# A two-helix minibinder against a transglycosylase SLT domain

A tryptophan in a surface loop, wedged in sequence between a second tryptophan and an aspartate, offers a binder a broad aromatic face. It belongs to our target, a transglycosylase SLT domain-containing protein from Cystobacterineae. All structures here are modelled, so read every effect on binding as a prediction rather than a measurement.

Target: AALTRALPSHARQYARAISKAAKASGVDALLLAAVLEQESNFGATLTPPGPAGKGDKGHGHGVGQIDDRTWGAWIASSRWWDFETNATKAGRILADALKAMGGNVRAGVSAYNGGAGRVKAALAAGKDPGSVTTHTPSGESYPDGVLRRLERLKKAAQQG

Starting binder, 64 residues: SAAQDLDMLLHDAKDLVGLIATVREESDEGSAVTEDDVRHIRARIRGVVELYRQFVRSVREEAQ

The predicted pose of the binder on its target:
Amino acid sequence: AALTRALPSHARQYARAISKAAKASGVDALLLAAVLEQESNFGATLTPPGPAGKGDKGHGHGVGQIDDRTWGAWIASSRWWDFETNATKAGRILADALKAMGGNVRAGVSAYNGGAGRVKAALAAGKDPGSVTTHTPSGESYPDGVLRRLERLKKAAQQG
Amino acid sequence: SAAQDLDMLLHDAKDLVGLIATVREESDEGSAVTEDDVRHIRARIRGVVELYRQFVRSVREEAQ
Repeated sequence: AALTRALPSHARQYARAISKAAKASGVDALLLAAVLEQESNFGATLTPPGPAGKGDKGHGHGVGQIDDRTWGAWIASSRWWDFETNATKAGRILADALKAMGGNVRAGVSAYNGGAGRVKAALAAGKDPGSVTTHTPSGESYPDGVLRRLERLKKAAQQG
Repeated sequence: SAAQDLDMLLHDAKDLVGLIATVREESDEGSAVTEDDVRHIRARIRGVVELYRQFVRSVREEAQ
């Protein structure tokens, strides 16, 4: 109920799938939702629009934008176009990234995009973990975008 | 493959039905149906049609 309320109208049908994916992977459901929104607006920004779409010039597959340069074997052997299947894989990648960063959310989210090795190197150099992630044209780092969405989702979940 | 493309089409069609059902349920609960709802449904219809075309191409290629 809280997750359904928090999601934008076009994504409310996915509330159960997101909850199941978060539970299976051991991550917070609102954090997973924020990552999926950041990556593809729950599929809406993909080509073609929807969970079977791709982004990043065809490299990113489905709602979690699972990258074929890293995860090609998984993509070849899975139904990555199924929302719950893709969200579960994204959740497991996120869980691994969070574990690699000692549970630090900003660093873990950064590692989802930029990779744990690059984030660890940035931290050792005294730099923000977001410095090794993609940025919007206006300069917003990947973790800033995810955390902004997470805060909005948390507020929306409380409005009930 | 044609079988994979058909499965993709099936999942995408179910996704479209789910979107429309959500909009209908929210309308039944008193929410306005909005221009954003129209845009999302239209985009998803286009997506289903594109996957159908991909499926047809795969069928034709395998028949060759």

The binder's first helix runs from target W81 past Y14 and Q13 to S9. Its second helix meets the target's proline-rich loop, P48 to A52. Each mutant is built on, and compared with, the current lead, initially the starting binder.

## The tryptophan patch and the proline-rich loop

The mutant D7Q with E26P shows a large predicted loss in affinity. Binder D7 forms a salt bridge with target R79 and hydrogen-bonds to W81, while binder E26 engages target R12 and S9. The mutant has no reliable docked arrangement. Both salt bridges become impossible and proline may distort helix 1, but the causes cannot be separated.

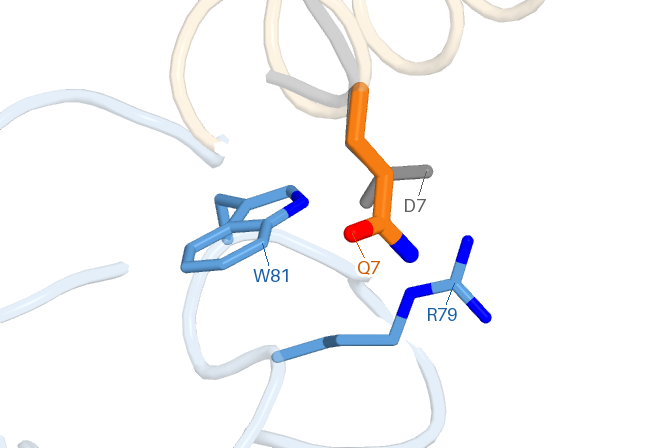
D7Q overlaid on the earlier pose near target R79 and W81, with the old side chain gray, the new one orange and target residues blue. Throughout, dashed lines are the polar contacts of just the one model drawn; only those that persist from model to model count as bonds in the text.

What R44L does to predicted binding is weaken it sharply. Binder R44, on helix 2, lies against target P49 and G50 and hydrogen-bonds to the P49 backbone. With leucine, the binder finds no convincing placement, perhaps because this exposed backbone suits a long, polar side chain.

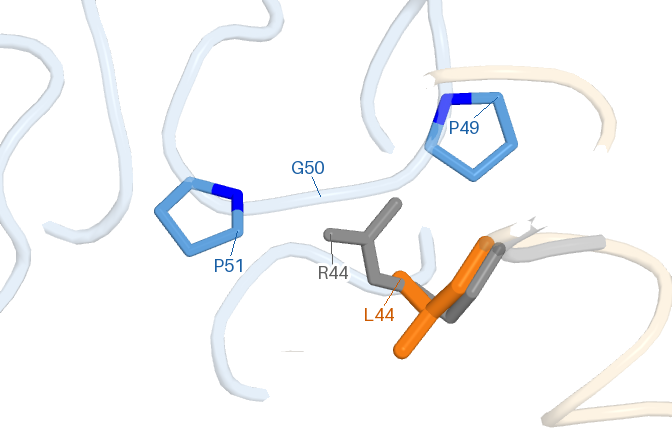
R44L overlaid on the earlier pose beside target P49, G50 and P51.

With D7I and D15V, the modelled interaction is severely undermined. Binder D15 normally hydrogen-bonds to target Q13 and Y14 and rests against P51. Both replacements are greasy and branched near the backbone, ill suited to polar partners or a helix. No dependable complex emerges, and either could be responsible.

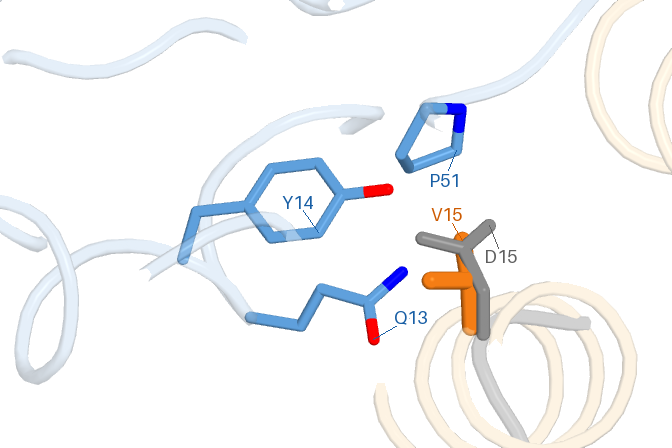
D15V overlaid on the earlier pose near target Q13, Y14 and P51.

When G47A is introduced, the predicted complex is about as tight as before. Binder G47 only grazes target P48 and P49, whereas alanine's methyl group sits against both. The extra contact brings no clear benefit, and the mutation is set aside.

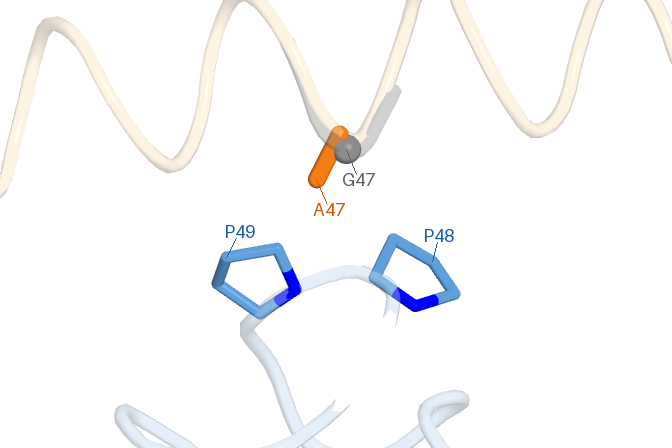
G47A beside target P48 and P49.

The mutant L19Y with R44M suffers a large computed loss in affinity. Binder L19 leans on target H10, where tyrosine may be too bulky. Methionine keeps much of R44's reach but none of its charge. The docking becomes uncertain, so neither idea can be checked.

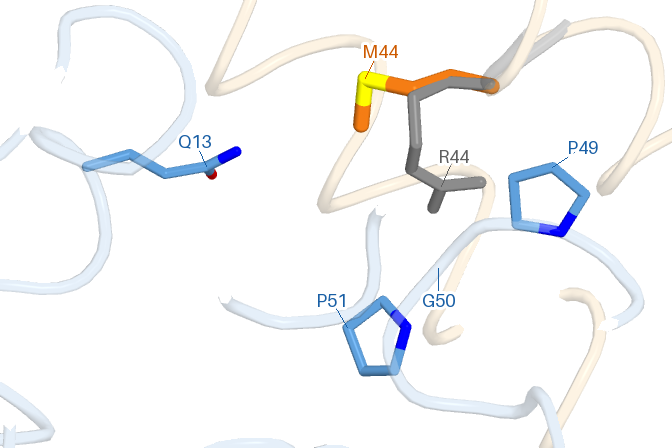
R44M overlaid on the earlier pose near target Q13, P49, G50 and P51.

Together, R44H and E50L greatly weaken predicted binding. Histidine is polar but shorter than arginine, and leucine removes the charge from binder E50, which lies on target P48. Again no pose can be trusted. Position 44 is the suspect, though it is not isolated here.

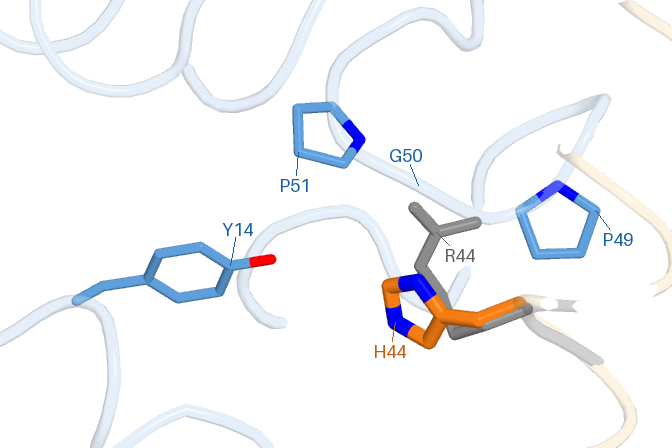
R44H overlaid on the earlier pose near target Y14, P49, G50 and P51.

Due to D12K, the modelled interaction is badly undermined. Binder D12, on helix 1, skims target P49 to A52. Lysine gains a hydrogen bond to the P49 backbone, and binder D15 gains one to target Q13, so the contacts do not explain the loss. One possibility is that the new positive charge sits poorly near binder R44.

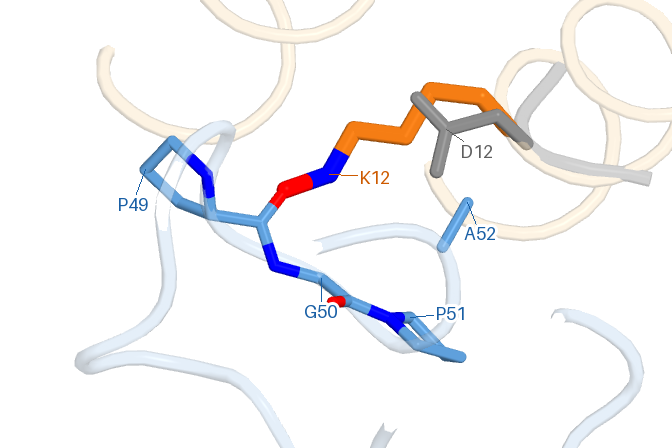
D12K alongside target P49, G50, P51 and A52.

When E50Q is introduced, the predicted complex is essentially no different. Glutamine rests on target P48 just as glutamate does, suggesting that this contact needs no charge. The current lead stays.

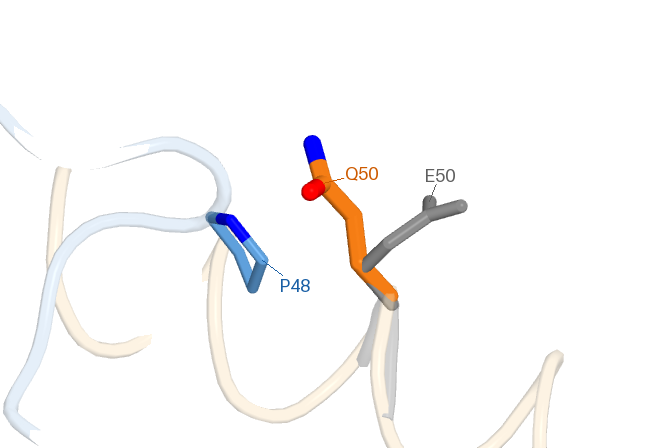
E50Q against target P48.

The mutant M8I with R44N shows a steep drop in predicted affinity. Binder M8 fits against target W80 and W81, which plausibly suits flexible methionine better than branched isoleucine. Asparagine has far less reach than arginine. The model cannot place this binder with confidence, and the blame cannot be divided.

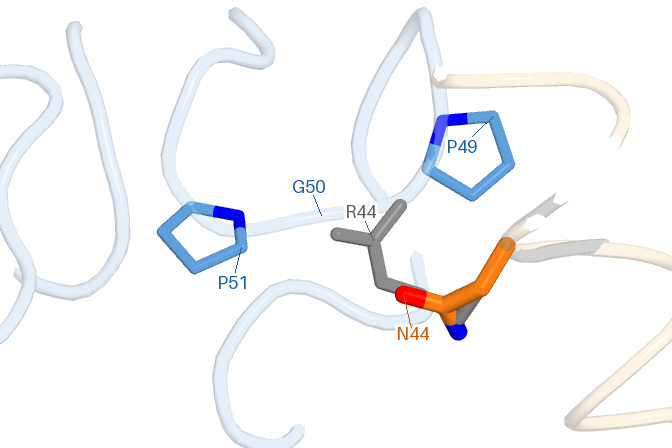
R44N overlaid on the earlier pose beside target P49, G50 and P51.

## The Y14 pocket and the P48–A52 surface

What D15E does to computed binding is weaken it greatly. Glutamate keeps the aspartate's contacts with target Q13, Y14 and P51, and binder L51 even gains contact with target A52. The contacts give no explanation, although the extra methylene might strain a snug polar fit.

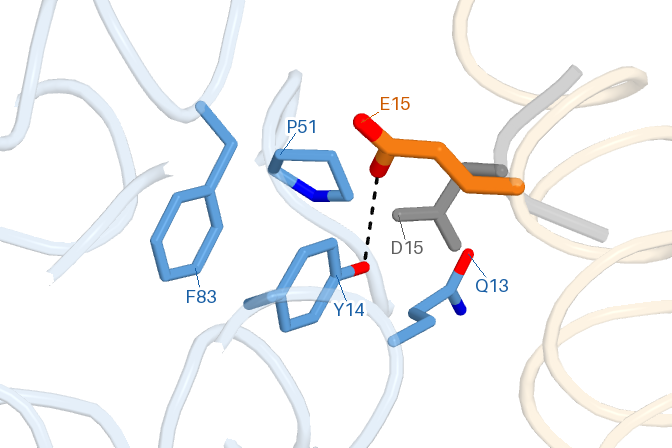
D15E among target Q13, Y14, P51 and F83.

With G47A and L51H, the predicted interaction is reinforced. Binder A47 settles on target P48. Binder L51 touches only P48, but histidine spans both P48 and A52, and a flat ring is a natural partner for proline. Since G47A alone changes little, histidine probably supplies the gain, possibly with help from the alanine. This mutant becomes the current lead.

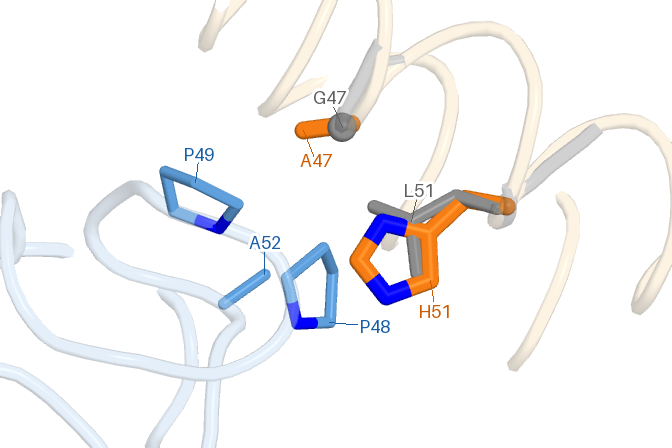
L51H and G47A against target P48, P49 and A52.

When R46E and H51L are introduced, the modelled complex is weaker. Binder position 46 makes no lasting target contact with either side chain, while returning to leucine at 51 gives up target A52. That supports a role for histidine, though the charge reversal could also contribute.

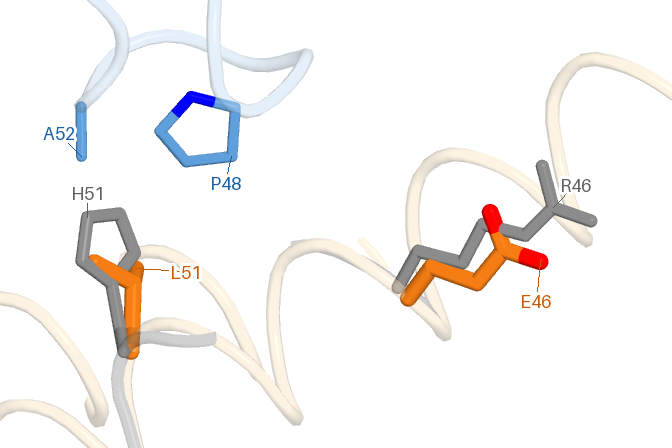
H51L and R46E, with target P48 and A52.

## Around S9–Q13 and the loop's edge

The mutant T22A shows a loss in predicted affinity. Binder T22, on helix 1, brushes target S9, R12 and Q13. Alanine loses touch with them, and binder E26 loses its hydrogen bond to S9. Threonine's bulk may help seat this end of the helix.

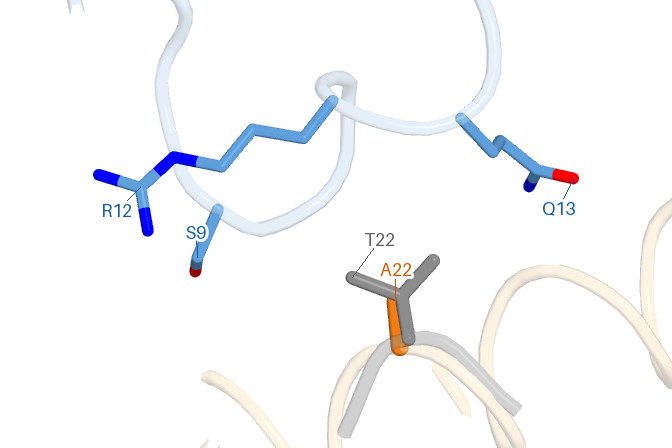
T22A near target S9, R12 and Q13.

What H51Y does to predicted binding is weaken it sharply. Tyrosine keeps histidine's contacts with target P48 and A52 and adds a hydrogen bond to the A52 backbone. Nothing in these contacts accounts for the drop, but the larger ring may fit less comfortably.

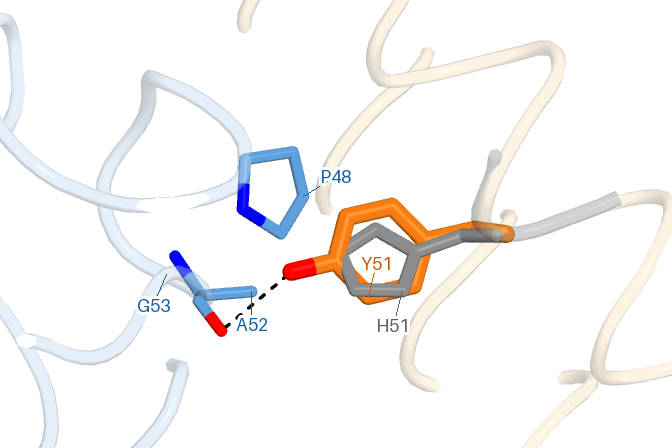
H51Y beside target P48, A52 and G53.

After T22V, the computed interaction is largely undisturbed. Valine, similar in shape to threonine, makes firmer contact with target Q13, and binder E26 now lies against target R12. Taken with T22A, this suggests that bulk matters more here than the hydroxyl. The current lead keeps threonine.

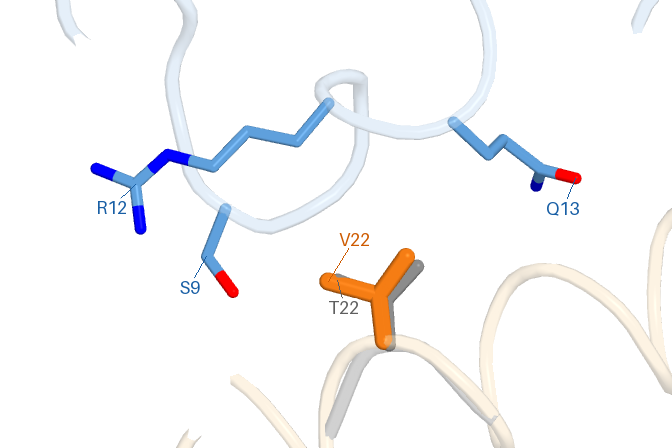
T22V near target S9, R12 and Q13.

## From W81 across to P49

When D7Q is introduced alone, the predicted complex is weaker. Glutamine still touches target W81 but loses the hydrogen bond to it and the salt bridge to R79. Binder Q4 also leaves W81, binder H11 loses its hydrogen bond to target D82, and binder E50 leaves target P48. The aspartate's charge seems to steady a wider set of contacts.

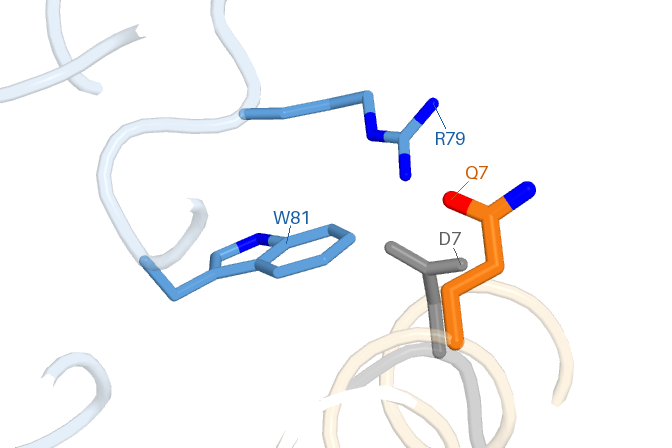
D7Q beside target R79 and W81.

The mutant A43G shows a gain in predicted affinity and becomes the current lead. Binder A43 presses on target P49, whereas glycine scarcely reaches it. Less contact does not itself explain the gain, but removing the methyl may let helix 2 settle better against the loop.

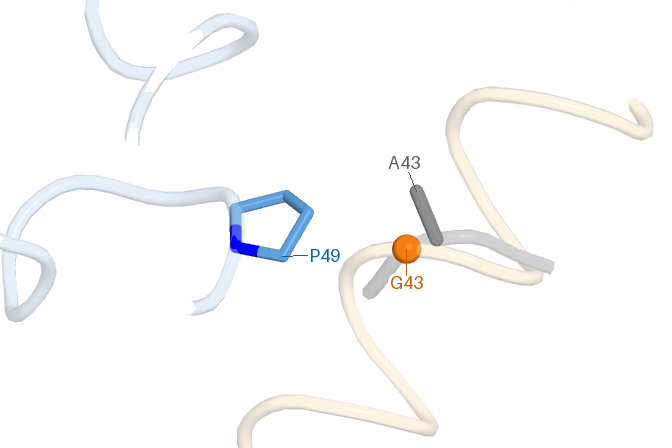
A43G next to target P49.

## The whole interface

The best design carries A43G, G47A and L51H. It has a confidently modelled interface and is predicted to bind far better than the starting binder.

Final binder: SAAQDLDMLLHDAKDLVGLIATVREESDEGSAVTEDDVRHIRGRIRAVVEHYRQFVRSVREEAQ

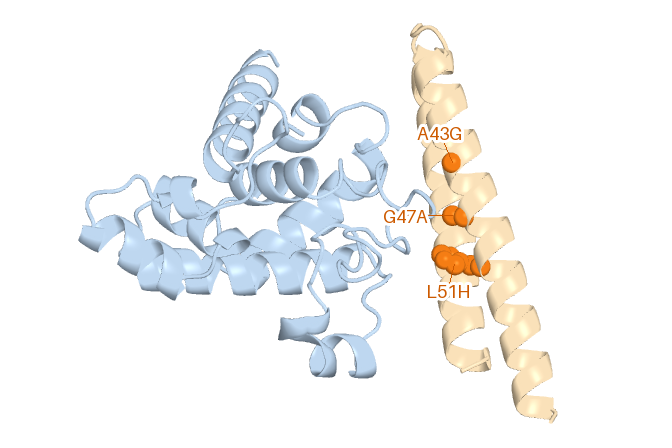
The final complex, with the target pale blue, the binder pale orange and side chains that differ from the start as orange spheres.

On helix 1, the predictions favor aspartate at binder position 7 for target R79 and W81, and the shorter acid, aspartate, at 15 for Q13 and Y14. Position 22 appears to need the bulk of threonine or valine. Binder Q4, M8 and H11 surround target W81, L19 meets H10, and E26 pairs with R12 and S9, although none of these is tested alone.

On helix 2, they favor keeping R44. Every mutant replacing it loses a reliable pose, yet in the final model it only lies against target G50, so its starting hydrogen bond is probably not the whole reason. Facing the prolines, they favor glycine at 43 and histidine at 51, accompanied by alanine at 47, while 50 accepts glutamate or glutamine.

The predictions argue against neutralizing D7, lengthening D15 or shrinking T22, and against lysine at 12 or tyrosine at 51. Those last two each add a hydrogen bond to the target's loop and still fare far worse, so fit seems to count for more here than extra contacts.